Shaping a minibinder for a bacterial phosphatase-like domain

A glutamate stands out on a target loop, beside a helical surface that mixes hydrophobic and polar side chains. The target is a bacterial beta-lactamase hydrolase-like protein phosphatase-like domain-containing protein, and the binder has 84 residues. None of these binders has been made or assayed; structures and outcomes alike are computed.

Target sequence: MMVKLRKGYRPMKRLLSVLVLFGAQAAITGAQGQVVREDVEGIRNFAQIESVVACAGAIVPDSVAQIADMGFRSIINLQRATEETANVEEESVAAEAAGIRYVHLPFGGPEYDPAVADRFLQTIVEPETAPAFIHCGGGGRAATMWFIKRVMVDEWDVDTALAEATDLGMNPEAGSGQFGLNYVAERTN

Starting binder: GLSPKEERLLRFIERSIEVIEKSKGNPMKHKIMLLYLPFAIRRYQKAAAYNANPDLPPDPDDEEYGDDEVIKSEKAFFENMLKP

In silico complex, binder last:
Amino acid sequence: MMVKLRKGYRPMKRLLSVLVLFGAQAAITGAQGQVVREDVEGIRNFAQIESVVACAGAIVPDSVAQIADMGFRSIINLQRATEETANVEEESVAAEAAGIRYVHLPFGGPEYDPAVADRFLQTIVEPETAPAFIHCGGGGRAATMWFIKRVMVDEWDVDTALAEATDLGMNPEAGSGQFGLNYVAERTN
Amino acid sequence: GLSPKEERLLRFIERSIEVIEKSKGNPMKHKIMLLYLPFAIRRYQKAAAYNANPDLPPDPDDEEYGDDEVIKSEKAFFENMLKP
């Protein structure tokens, strides 16, 4: 009587393992590619693709712990240190305290520097970086860098990348968006 | 009448259409210009809506740079799209 009950556990364990694998893969893949926007205190214009990327405007340094708790492995701050809402040093200290990577890549107009986009592309593929929280002042520069990454690294069609990036906050009609379109136009056929 | 911003943005739409026609020799730039045109129109429509109702809050996506700097950036964008 007891021997038959013990043999029943093997089929149940295999079925449970298969369900966990499919459930885990479905949960991971089911959230990818959909942009969600929500109001988050201390984070301007927050938008994300769960487990992949966030794009946002200015943050308060106290929000860095929350960003880490959301599961982001890095913060990439595109603000110039001179911007009114920039808190680069305080963000860096908070990120270190929270155990996440902090990268400051100052990027702004009117003469956007393609070398900064080159540096962003190098950064975004490094270990311990994804999923990244990318932010600037309003969110547009952050989403533009993600647009560039989708085309240049992920080899997405430009129309698909543009649709995703506009949902994340890219403004193609703004100077940063024009830069992103120029950047990929010059480097793809 | 149209505001000075609306007049500039209409000329930008007109320029976008011209660049679409002249960029046909570069498939990627031509495709980008076709994708760009609706956003150029949207930018004009936002400016027109604000001019018609100035009590509306400013569009949070508005450019923060001065007019001269915006005009310079837009000229550089079109010039790049016309390069072979």

Each mutant is compared with the parent sequence, the best design so far. Mutated residues are always the binder's, and their contact partners are the target's.

(1) How do p.Lys31Glu, p.Phe39Tyr and p.Glu69Arg affect affinity? Lys31 touches target Val158 and forms a salt bridge with Asp159, Phe39 rests against Thr166 and Pro172, and Glu69 meets Pro110. Result: Predicted affinity decreases sharply. Tyr39 hydrogen-bonds to Thr166, but Arg69 has no lasting contact and Glu31 sits near Asp159. Repulsion between these two acids probably contributes.

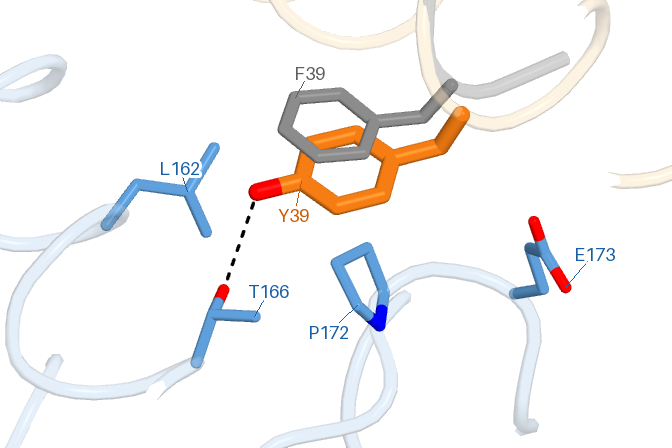
The p.Phe39Tyr site, with the old side chain gray, the new one orange, and target Leu162, Thr166, Pro172 and Glu173 blue. Each close-up shows one of several predicted models, with close polar atoms joined by dashes; some don't hold up in repeat predictions, and the text doesn't count them.

(2) What is expected of p.Tyr36Arg, p.Glu64Trp and p.Val70Ile? Tyr36 touches target Pro172, Glu173 and Leu181 and hydrogen-bonds to Gln178; the other two have no stable contacts. Result: Binding is likely improved in the model, and this mutant becomes the parent sequence. In a shifted pose, Arg36 forms a salt bridge with Glu173 and a hydrogen bond to the Pro172 backbone, while Trp64 and Ile70 find no partner. Arginine plausibly suits the acidic loop, though its effect is not isolated.

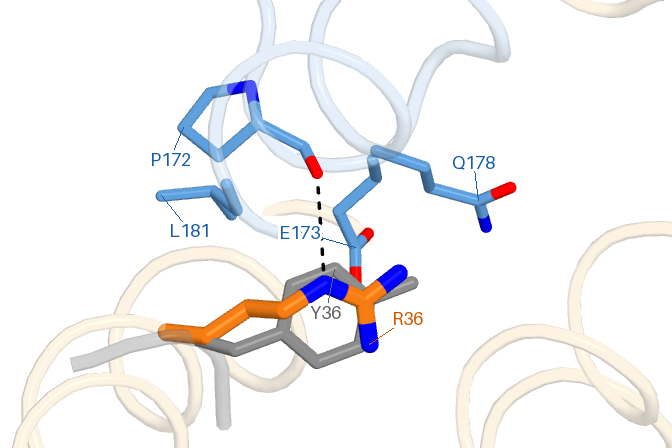
The p.Tyr36Arg site with target Pro172, Glu173, Gln178 and Leu181.

(3) Do p.Leu35Asp, p.Arg43His and p.Phe77Thr cost any binding? Leu35 lies against target Val158, Asp159 and Leu162, Arg43 against Glu173, and Phe77 against Gln178, Leu181 and Asn182. Result: Yes, much predicted binding is lost. No reliable complex emerges. Removing two hydrophobic side chains and placing an acid near Asp159 could both contribute.

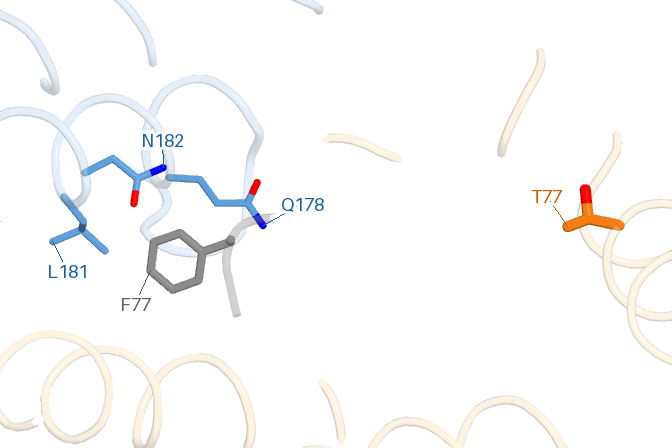
The p.Phe77Thr site with target Gln178, Leu181 and Asn182.

(4) Do p.Lys29Leu, p.Asp61Leu and p.Tyr65Ser bring stronger binding? Lys29 touches target Ala185 and pairs with Glu186, Asp61 has no regular partner, and Tyr65 touches Ala174. Result: No, predicted binding weakens greatly. The binder cannot be placed with confidence, so contacts cannot show which mutation is responsible.

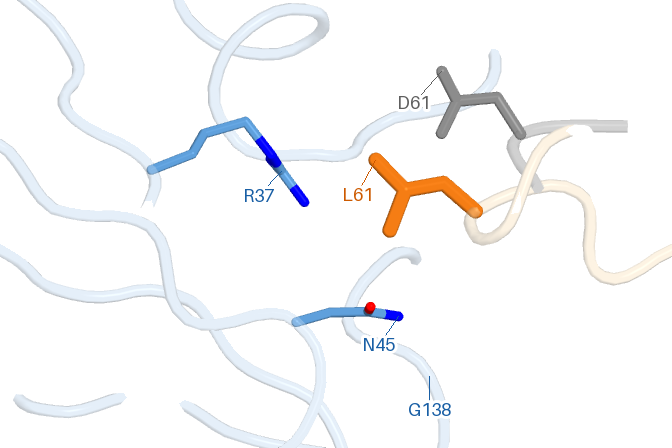
The p.Asp61Leu site with target Arg37, Asn45 and Gly138.

(5) What happens to binding with p.Leu35Pro? Leu35, in the binder's second helix, contacts target Val158, Asp159 and Leu162. Result: Predicted binding gets much weaker. No dependable pose is found. Proline lacks a backbone amide hydrogen and probably disrupts the helix, besides giving up leucine's hydrophobic packing.

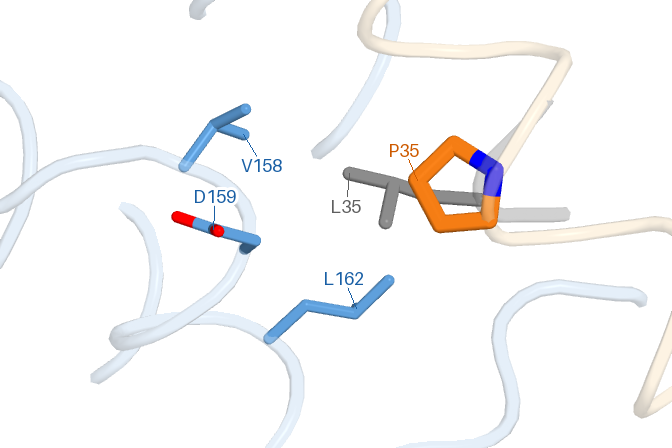
The p.Leu35Pro site with target Val158, Asp159 and Leu162.

(6) How does p.Glu63Asp affect affinity? Glu63, in a binder loop, only grazes target Asn171 and Ala174. Result: Computed affinity decreases. The pose shifts, and the shorter Asp63 brushes Ala174 and Gly175. These faint contacts do not explain the decline.

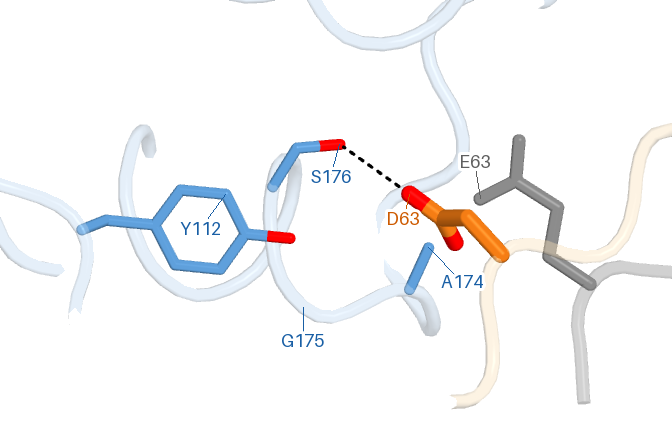
The p.Glu63Asp site with target Tyr112, Ala174, Gly175 and Ser176.

(7) What is expected of p.Glu63Pro, at the same glutamate that skims target Asn171 and Ala174? Result: Binding is likely impaired in the model. Pro63 holds no contact, and the binder sits differently. Since aspartate also fares worse, glutamate may help the loop indirectly.

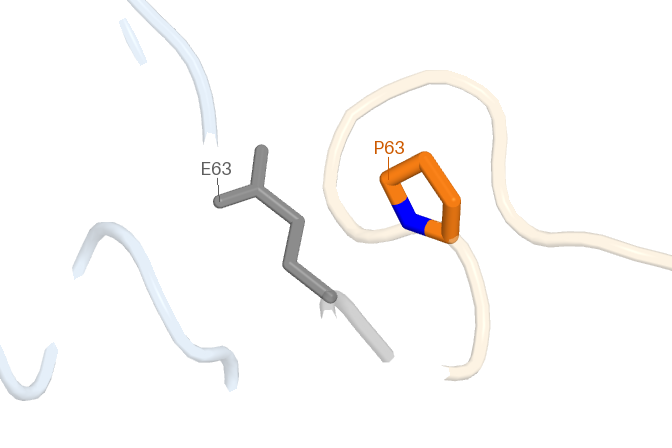
The p.Glu63Pro site, with no target residue close enough to draw.

(8) Does p.Phe77Gly cost any binding? Phe77, in the binder's third helix, covers target Gln178, Leu181 and Asn182. Result: Yes, the predicted loss is large. The binder adopts another pose, with Gly77 scarcely reaching Asn182 and Glu186. Losing the ring probably removes important packing, and glycine may also loosen the helix.

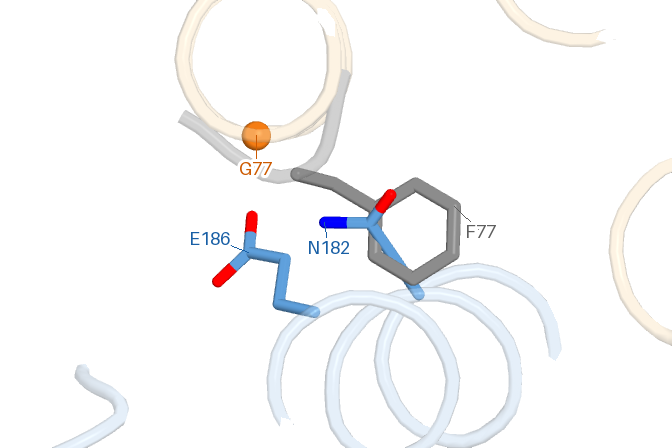
The p.Phe77Gly site with target Asn182 and Glu186.

(9) Does p.Met28Glu bring stronger binding? Met28, in the second helix, nestles against target Val158, Ala185 and Asn189. Result: No, modelled binding weakens greatly. The pose shifts, and Glu28 makes only glancing contact with Val158, Thr188 and Asn189. A carboxylate is costly to withdraw from water and probably suits this partly nonpolar patch poorly.

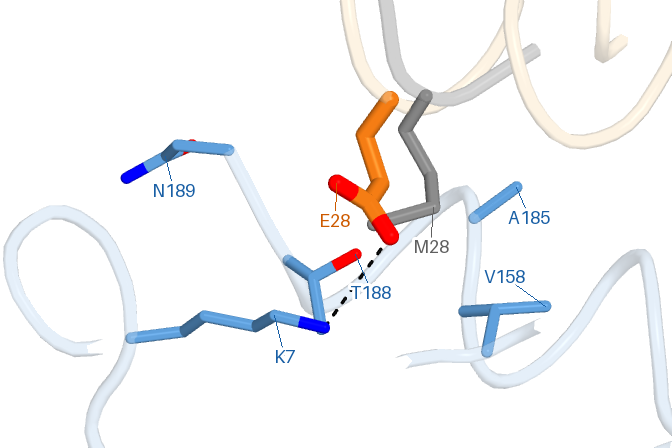
The p.Met28Glu site with target Val158, Ala185, Thr188 and Asn189.

(10) What happens with p.Arg36Ser, p.Glu74Gln and p.Phe77Ile? Arg36 engages target Pro172 and Glu173, Glu74 hydrogen-bonds to Gln178 near the like-charged Glu173, and Phe77 covers Gln178, Leu181 and Asn182. Result: Predicted binding gets much weaker. In a different pose, Ser36 and Gln74 hydrogen-bond to Gln178, Ser36 touches Leu181, and Ile77 meets only Asn182. Reduced reach at positions 36 and 77 may outweigh any relief of repulsion.

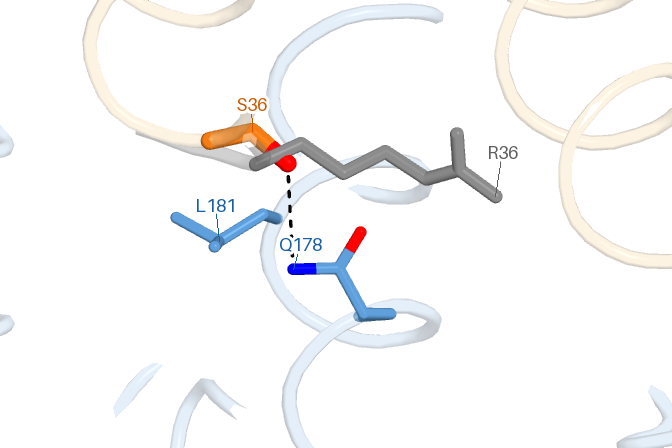
The p.Arg36Ser site with target Gln178 and Leu181.

(11) How do p.Ile17Pro, p.Ser23Val and p.Asp61Glu affect affinity? Ile17 and Ser23 lie in the first helix and Asp61 in a loop, none consistently touching the target. Result: Predicted affinity decreases sharply. The binder docks differently, with Glu61 hydrogen-bonding to the backbone of target Gly138, Gly139 and Arg141. Pro17 and Val23 stay off the interface, but the proline may damage the fold.

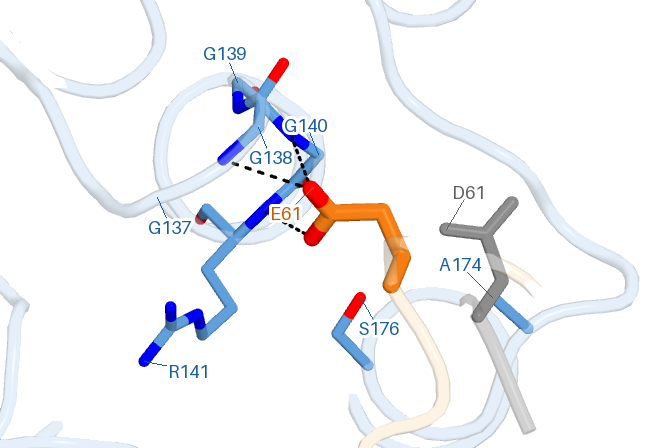
The p.Asp61Glu site with target Gly138, Gly139, Gly140 and Arg141.

(12) What is expected of p.Asn80Gln? Asn80, in the third helix, hydrogen-bonds to target Asn182 and Glu186. Result: Predicted binding is comparable, and the parent sequence stays. In a different pose, Gln80 leans on Glu186 without either bond, suggesting that these bonds are dispensable.

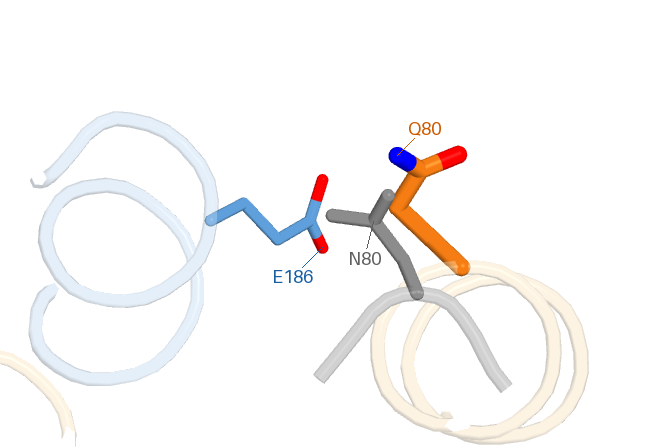
The p.Asn80Gln site with target Glu186.

(13) Do p.Ile32Val, p.Arg36Thr and p.Ser73Arg cost any binding? Ile32 contacts target Leu181 and Ala185, Arg36 engages Pro172 and Glu173, and Ser73 hydrogen-bonds to Gln178. Result: Yes, much computed binding is lost. Val32 keeps only Leu181, Thr36 hardly reaches that leucine, and Arg73 rests on Gly175. Thinner packing and lost polar bonds may share the blame.

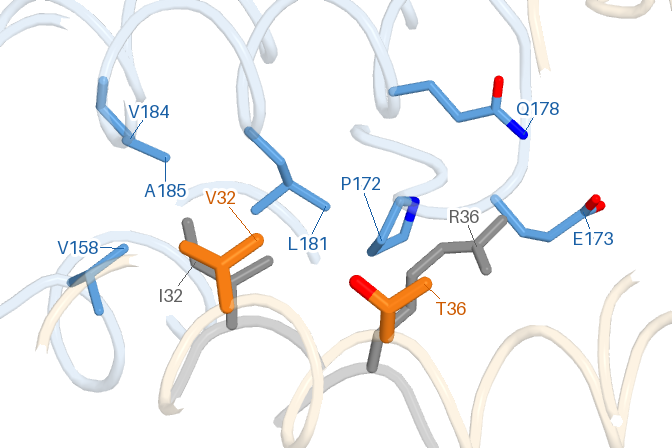
The p.Ile32Val and p.Arg36Thr sites with target Pro172, Glu173, Gln178, Leu181 and Ala185.

(14) Does p.Arg43Ser bring stronger binding? Arg43, in the second helix, lies against target Glu173 without forming a salt bridge. Result: Yes, stronger binding is predicted, and this mutant becomes the parent sequence. Ser43 hydrogen-bonds to Glu173. As the pose shifts, binder Arg36 loses its salt bridge but gains packing against Pro172 and a hydrogen bond to Gln178, and binder Glu74 no longer crowds Glu173. The small hydroxyl side chain may let the helix settle more favorably.

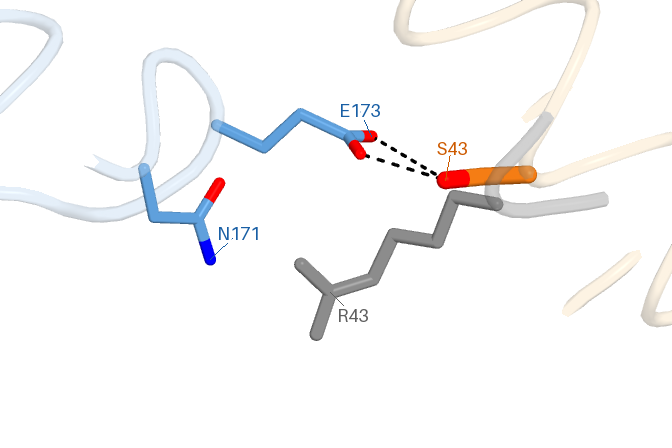
The p.Arg43Ser site with target Asn171 and Glu173.

(15) What happens with p.Glu69Asp? Glu69, in the third helix, touches target Pro110. Result: Predicted binding is roughly unchanged, and the parent sequence stays. Asp69 still meets Pro110, and a shift brings binder Trp64 against target Asn171. Either acid seems adequate here.

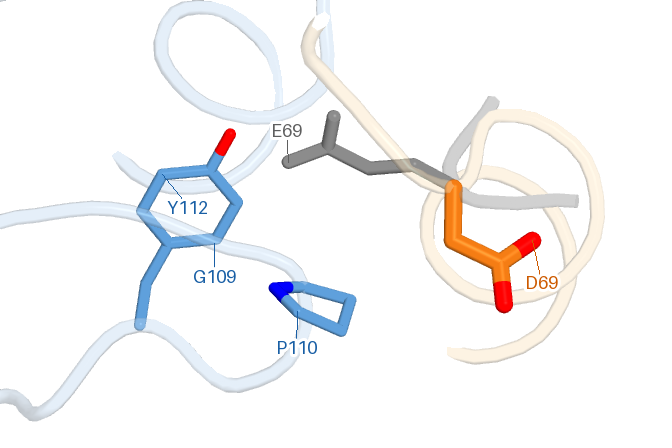
The p.Glu69Asp site with target Gly109, Pro110 and Tyr112.

The best design is mutant 14, carrying p.Tyr36Arg, p.Arg43Ser, p.Glu64Trp and p.Val70Ile. It is predicted to bind better than the starting binder, with a confidently modelled interface.

Final binder: GLSPKEERLLRFIERSIEVIEKSKGNPMKHKIMLLRLPFAIRSYQKAAAYNANPDLPPDPDDEWYGDDEIIKSEKAFFENMLKP

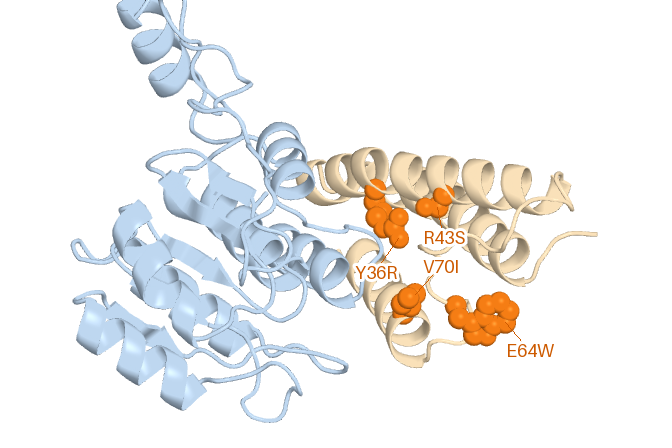
The final complex, with the target pale blue, the binder pale orange, and side chains that differ from the start as orange spheres.

What does this target want from a binder? The predictions favor hydrophobic side chains against its helices: binder Met28 and Leu35 around target Val158, and binder Phe77 on target Leu181. A single mutation at each causes a large predicted loss. Binder Ile32, Phe39 and Met81 extend this surface, though none is examined alone.

Around that surface, the predictions favor polar partners: a small hydrogen-bonding serine at binder position 43 for target Glu173 and, on evidence from combined mutations only, a long arginine at 36 for the Pro172 loop and a positive lysine at 31 for Asp159. Binder positions 69 and 80 tolerate conservative changes.

The predictions disfavor proline or glycine in the contacting helices, acids facing Val158 or Asp159, and, less certainly, short side chains at position 36. They also favor keeping binder Glu63, although it has little contact with the target.